The target is a UPF0301 protein from Saprospirales, possibly a single domain of it: MEVKAGKLLLAQPFMLDPNFKRSVVLLCEHDTTRGSLGFILNKPLHMKVQDLISNFPEIDSTVYFGGPVATDTIHYIHDKGDLLEDSVEVYRGIYWGGDFERLKFLIEAKLIKESNIQFFVGYSGWSEEQLADELKTGSWIAAEMDSNYLFHKDENVLWKKVLENKGSSFGVIGQIPESHRLN

The starting design is a 65-residue minibinder: MRFYRLRDDDEDLVKAVIAIFDLFIPDEGRLDEEVLRRLFRRFFPDVEDDQSDFIMRRVREHYLR

The site combines a strand edge with several loops. The binder's N-terminal segment pairs its backbone with target Asp72 and Ile74. Its first helix runs from target Leu52, Ile53 and Ser54 across Leu45 and Phe65, and the end of its second helix meets target Asn19, Pro68 and Thr71. Every structure and binding effect described here is a computational prediction, not a measurement.

The first round makes Phe43→Tyr + Glu61→Arg, and the result is expected to be a stronger binder than the start. Binder position 43, at the end of helix 2, keeps its contacts with target Pro68 and Thr71. Tyrosine eases off target Phe65 but hydrogen-bonds to target Asn19, a bond that binder Arg42 gives up. A ring with a polar tip plausibly suits this mixed surface. Position 61, in helix 3, has no lasting target contact either way, though its share cannot be separated. This design becomes the incumbent.

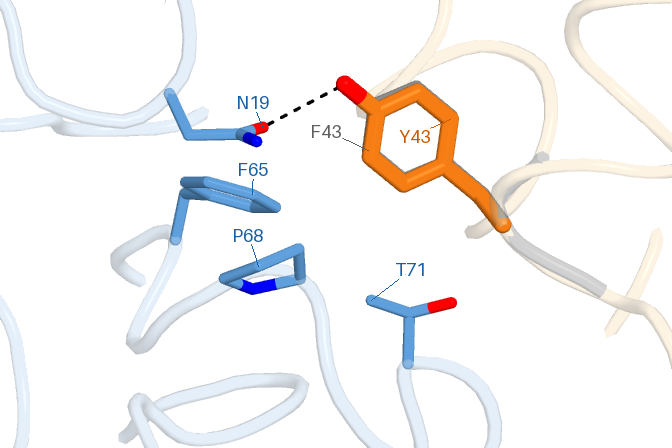
Phe43→Tyr beside target Asn19, Phe65, Pro68 and Thr71, with the old side chain gray, the new one orange and target residues blue. Throughout, dashed lines are the polar contacts of just the one model drawn; the discussion ignores those that don't recur across predictions.

With Phe3→Arg + Ala16→Lys, predicted binding is much weaker. In the binder's N-terminal loop, Arg3 rests on target Thr73, where the incumbent's phenylalanine has no persistent contact. In helix 1, Lys16 reaches the backbone of target Thr71 and presses on Leu52, which alanine only grazes. However, binder Arg7 loses its salt bridge to target Asp72, and binder Asp12 loosens from target Ile53 and Ser54. A long, charged side chain at 16 may crowd the interface, but either substitution could be responsible. Both are dropped.

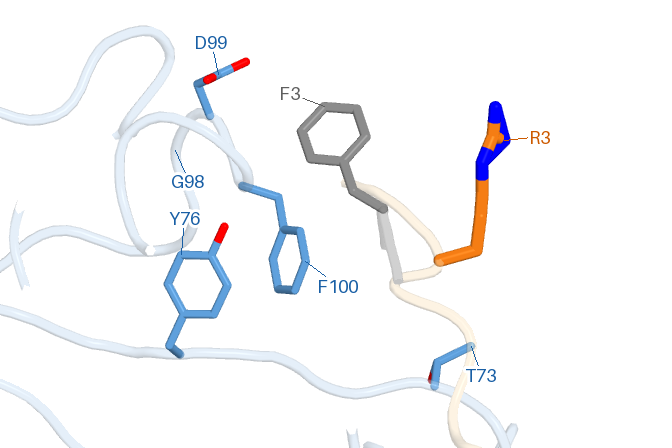
Phe3→Arg with target Thr73, Tyr76, Gly98, Asp99 and Phe100.

Phe3→Tyr + Phe44→Tyr makes the design more likely to bind, by the model. Binder Tyr3 settles against target Thr73 and His75. Binder Tyr44, in the loop after helix 2, keeps phenylalanine's contact with target Thr71, hydrogen-bonds to its backbone and also lies against Asp72. Nearby, the backbone of binder Arg2 gains a bond to target Tyr76. Hydroxyl-bearing rings seem to fit these partly polar surroundings, and the pair enters the incumbent with the credit shared.

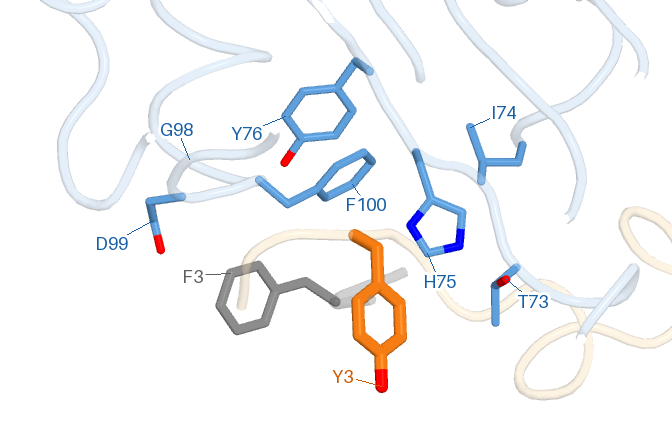
Phe3→Tyr among target Thr73, Ile74, His75 and Tyr76.

The next round, Tyr4→Phe + Tyr43→Lys, gives what is expected to be a far weaker binder. In the binder's N-terminal segment, Phe4 preserves the backbone pairing with target Ile74 and the packing on Ile53 and Phe100, but no longer packs against Ile74. Binder Lys43 retains the hydrogen bonds to target Asn19 and Thr71 while losing the ring's packing on Asn19, Phe65 and Pro68. This suggests that hydrogen bonds cannot replace aromatic surface, although neither change is tested alone. Both tyrosines stay.

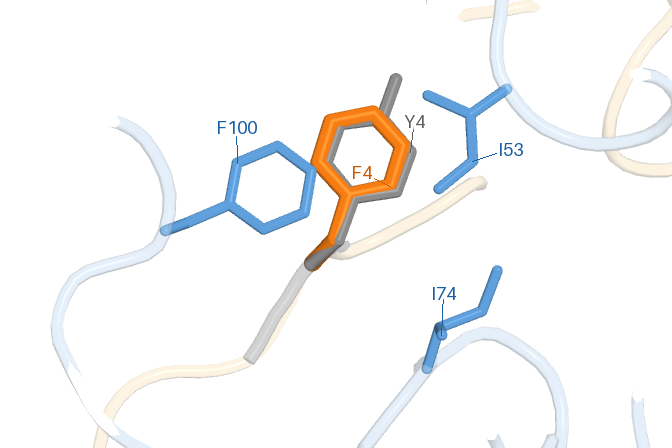
Tyr4→Phe against target Ile53, Ile74 and Phe100.

For Asp12→Gln + Phe24→Asn, both in helix 1, predicted binding is again much weaker. Binder Gln12 still hydrogen-bonds to target Ser54 and picks up Leu52, but loses aspartate's bond to the Ser54 backbone. Binder Phe24 covers target Pro18, Asn19 and Phe65, whereas asparagine only brushes Pro18 and Asn19. Uncovering that largely nonpolar patch is a likely cost, and the incumbent is unchanged.

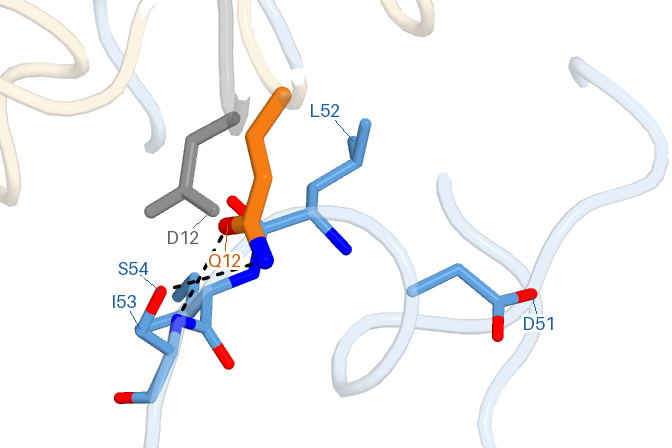
Asp12→Gln near target Asp51, Leu52, Ile53 and Ser54.

Tyr3→Arg + Phe24→Glu leaves the design far less likely to bind, by the model. Binder Arg3 lies on target Thr73 and His75 as tyrosine does, though the neighboring backbone bond to target Tyr76 disappears. Binder Glu24 trades all of phenylalanine's packing for a hydrogen bond to target Asn19. A charge is probably a poor cover for proline and phenylalanine, but Arg3 has now appeared in two weaker pairs and is also suspect. Neither is kept.

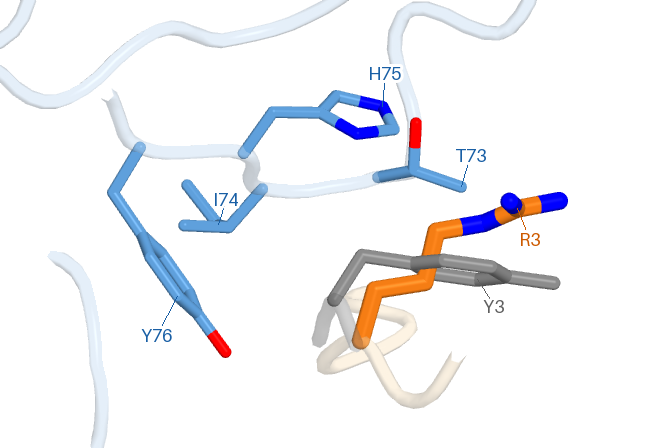
Tyr3→Arg alongside target Thr73, Ile74, His75 and Tyr76.

The variant with Ala16→Phe + Phe24→Leu is expected to be a much weaker binder. Binder Phe16 reaches target Leu52, Asp72, Ile74 and Val121, while binder Leu6 loses Leu52 and Ile74 and the Arg7 salt bridge breaks. The ring appears to take space the N-terminal segment already uses. Binder Leu24 barely reaches target Asn19 and misses Pro18 and Phe65, so nonpolar character alone does not preserve that packing. The pair is discarded.

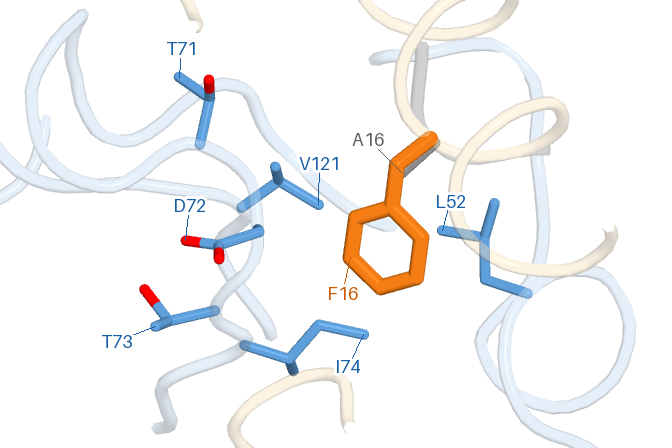
Ala16→Phe amid target Leu52, Thr71, Asp72, Ile74 and Val121.

Phe24→Met, made alone, leaves predicted binding about the same. Methionine touches the same target residues as phenylalanine: Pro18, Asn19 and Phe65. Binder position 24 therefore seems to need nonpolar reach more than a ring, since this flexible chain spans a patch that branched leucine does not. The incumbent retains Phe24.

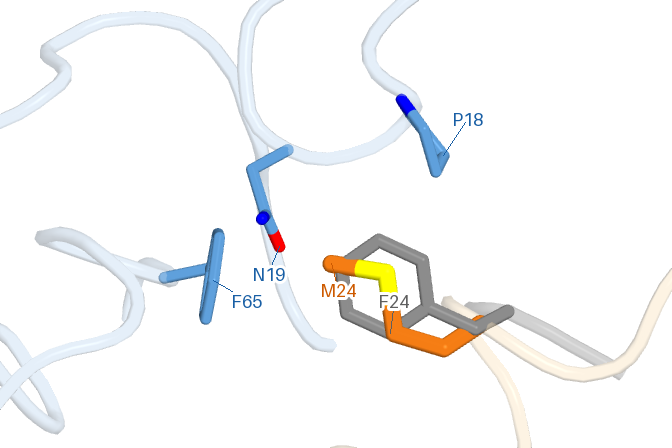
Phe24→Met over target Pro18, Asn19 and Phe65.

After Asp12→Met, the design is about as likely to bind, by the model. Binder Met12 gives up the hydrogen bonds to target Ser54 and leans on Leu52, while binder Asp9 picks up Ser54, perhaps compensating. That tolerance points toward Asn24 as the larger problem in the earlier pair with Gln12. Asp12 remains.

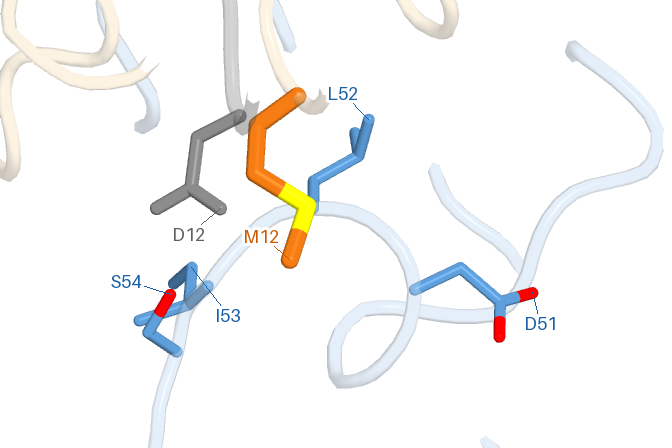
Asp12→Met next to target Asp51, Leu52, Ile53 and Ser54.

Arg5→Asn yields what is expected to be a stronger binder. In the binder's N-terminal loop, arginine only skims target Asp72 and Thr73, and asparagine only skims Asp72, so the residue's own contacts do not explain the gain. Its neighbors do add packing: binder Arg2 on target Asp86, binder Leu6 on target Thr73 and binder Arg7 on target Asp72. The shorter side chain may let the segment sit closer. Asn5 joins the incumbent.

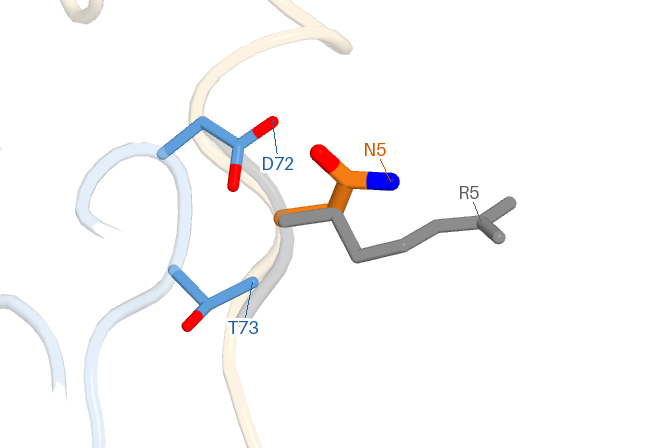
Arg5→Asn by target Asp72 and Thr73.

With Arg7→Thr + Glu33→Asp, predicted binding barely moves. Thr7, in the same binder loop, still touches target Asp72 but cannot form the salt bridge, and position 33 in helix 2 stays clear of the target. The bridge looks dispensable, so its loss probably does not account for the earlier large drops. The pair is not adopted.

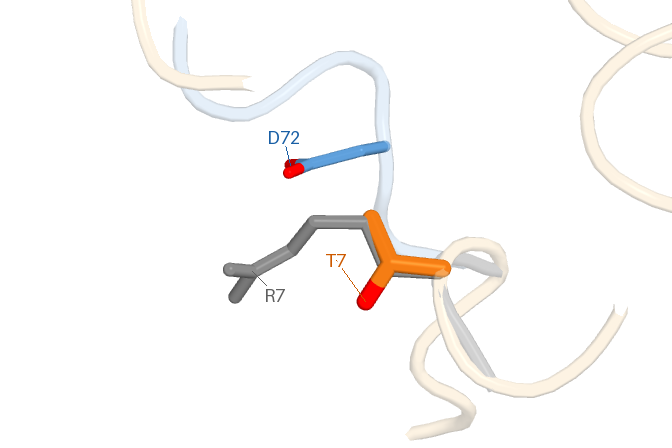
Arg7→Thr beside target Asp72.

Ala16→Gly + Ile20→Val is expected to bind about as well as the incumbent. In the binder's helix 1, glycine grazes target Leu52 as alanine does, while the shorter Val20 holds target Phe65 but lets go of Leu45 and Val121. Shrinking position 16 is tolerated here, whereas both pairs that enlarge it fare badly. Neither substitution is carried forward.

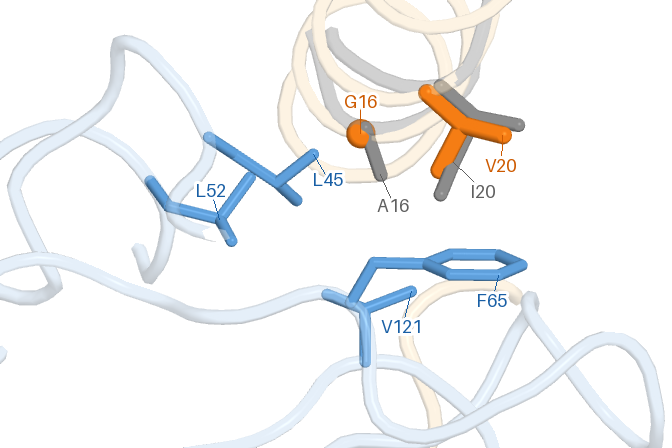
Ile20→Val and Ala16→Gly facing target Leu45, Leu52, Phe65 and Val121.

Lys15→Arg makes binding neither more nor less likely, by the model. Both residues reach from the binder's helix 1 to pack on target Leu52 and hydrogen-bond to the backbone of Asp51 and Leu52, a job suited to a long chain with a donor tip. Arginine adds a bond to target Ser54, but binder Leu6 slips off target Leu52. Lys15 stays.

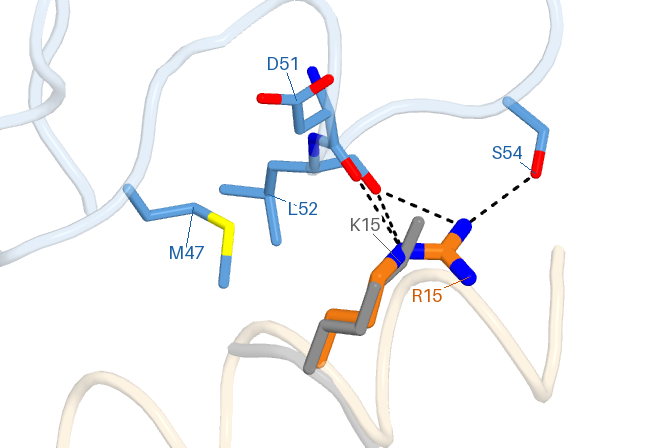
Lys15→Arg with target Met47, Asp51, Leu52 and Ser54.

Predicted binding is similarly unchanged by Pro26→Ile + Asp27→Tyr, at the end of helix 1. Binder position 26 makes no lasting target contact in either form. Binder Tyr27 lies against target Pro18 and Lys21, which aspartate hardly touches. Extra packing at this edge apparently adds little, and the incumbent stands.

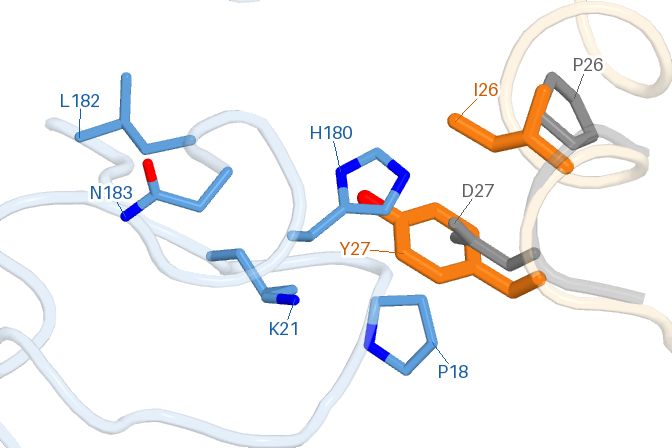
Asp27→Tyr and Pro26→Ile near target Pro18, Lys21, His180, Leu182 and Asn183.

Asn5→Arg + Ile20→Leu is expected to be neither a stronger nor a weaker binder. The restored binder Arg5 merely brushes target Asp72, as asparagine does. Binder Leu20 keeps target Phe65 and exchanges Leu45 and Val121 for Thr71. Reversing Asn5 carries no clear penalty here, so either leucine offsets it or asparagine's advantage is not robust. Asn5 and Ile20 are retained.

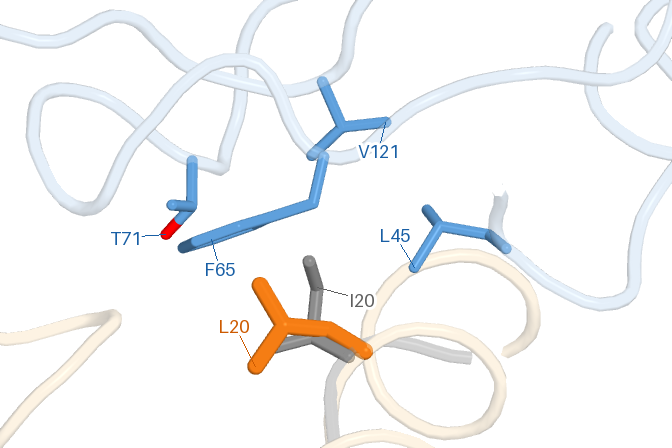
Ile20→Leu among target Leu45, Phe65, Thr71 and Val121.

Met1→Leu + Ala19→Val leaves the modelled likelihood of binding level. At the binder's N-terminus, a backbone hydrogen bond to target Phe100 gives way to leucine packing on target Trp96. In helix 1, valine touches target Leu45 just as alanine does. These look like even exchanges, and neither is taken up.

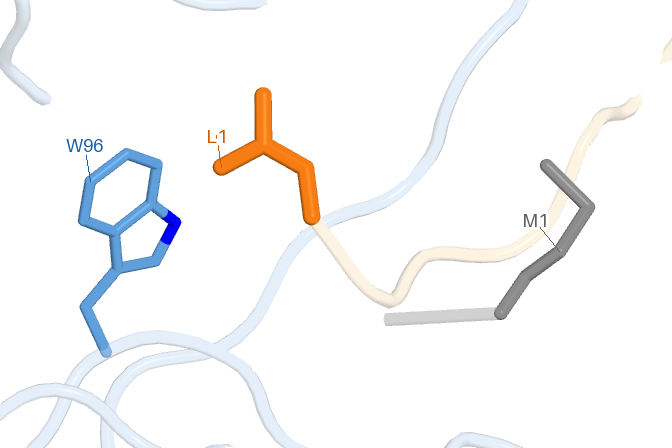
Met1→Leu at target Trp96, with the old binder laid onto the new pose.

Under Asp12→Glu + Phe24→Met, predicted binding holds roughly steady. Binder Glu12 keeps the carboxylate and its hydrogen bonds to target Ser54, though it loses the packing on Ile53 and Ser54. Binder Met24 covers target Asn19 and Phe65, this time without Pro18. Each seems to preserve enough of the original chemistry, but the incumbent is not displaced.

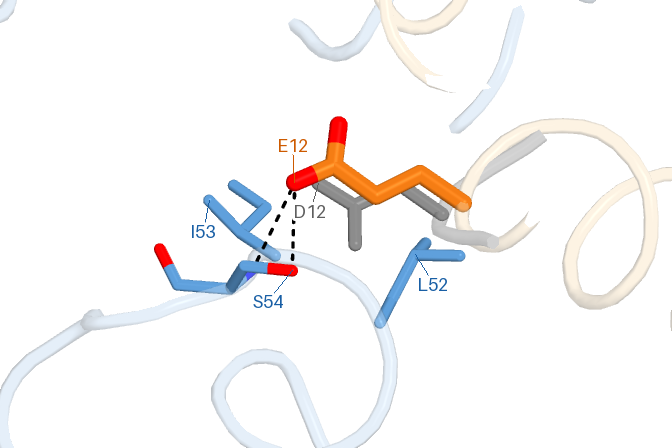
Asp12→Glu close to target Leu52, Ile53 and Ser54.

Ile20→Val by itself is expected to bind much like the incumbent. Binder Val20 again releases target Leu45 and Val121 and keeps Phe65. Isoleucine, leucine and valine all share that contact, which suggests it is the part of this position's packing that counts. Ile20 is kept.

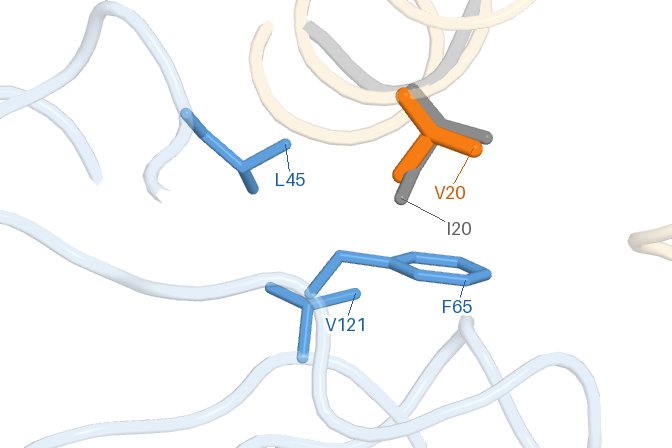
Ile20→Val opposite target Leu45, Phe65 and Val121.

The best design overall carries Phe3→Tyr + Arg5→Asn + Phe43→Tyr + Phe44→Tyr + Glu61→Arg. Its modelled interface is confident, and it is expected to be a much stronger binder than the start.

Its sequence is: MRYYNLRDDDEDLVKAVIAIFDLFIPDEGRLDEEVLRRLFRRYYPDVEDDQSDFIMRRVRRHYLR

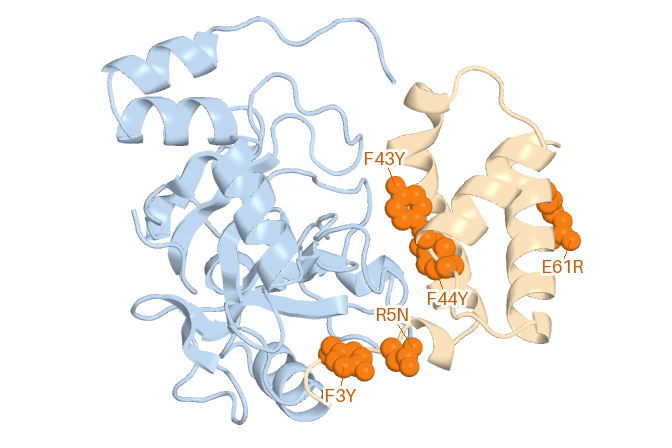
The whole final complex, with the target pale blue, the binder pale orange and the side chains that differ from the start as orange spheres.

The predictions favor a binder that pairs its backbone with target Asp72 and Ile74, with binder Tyr4 and Leu6 covering the nonpolar side chains of target Leu52, Ile53, Ile74 and Phe100. They favor tyrosine at binder position 3, against target Thr73 and His75, and at 43 and 44, where rings pack and hydrogen-bond around target Asn19, Pro68 and Thr71. Asparagine is tentatively preferred at 5. Along helix 1, the computed interface calls for a small residue at 16, an aliphatic one at 20 against target Phe65, and phenylalanine or methionine at 24. Lysine or arginine serves at 15, and positions 1, 7, 12, 19, 26 and 27 accept some variation.

The substitutions to avoid all come from pairs, so their individual costs are inferred: bulk at 16, polar residues or leucine at 24, arginine at 3, lysine at 43 and possibly phenylalanine at 4. On this target, the model appears to value intact nonpolar packing above an extra hydrogen bond or salt bridge.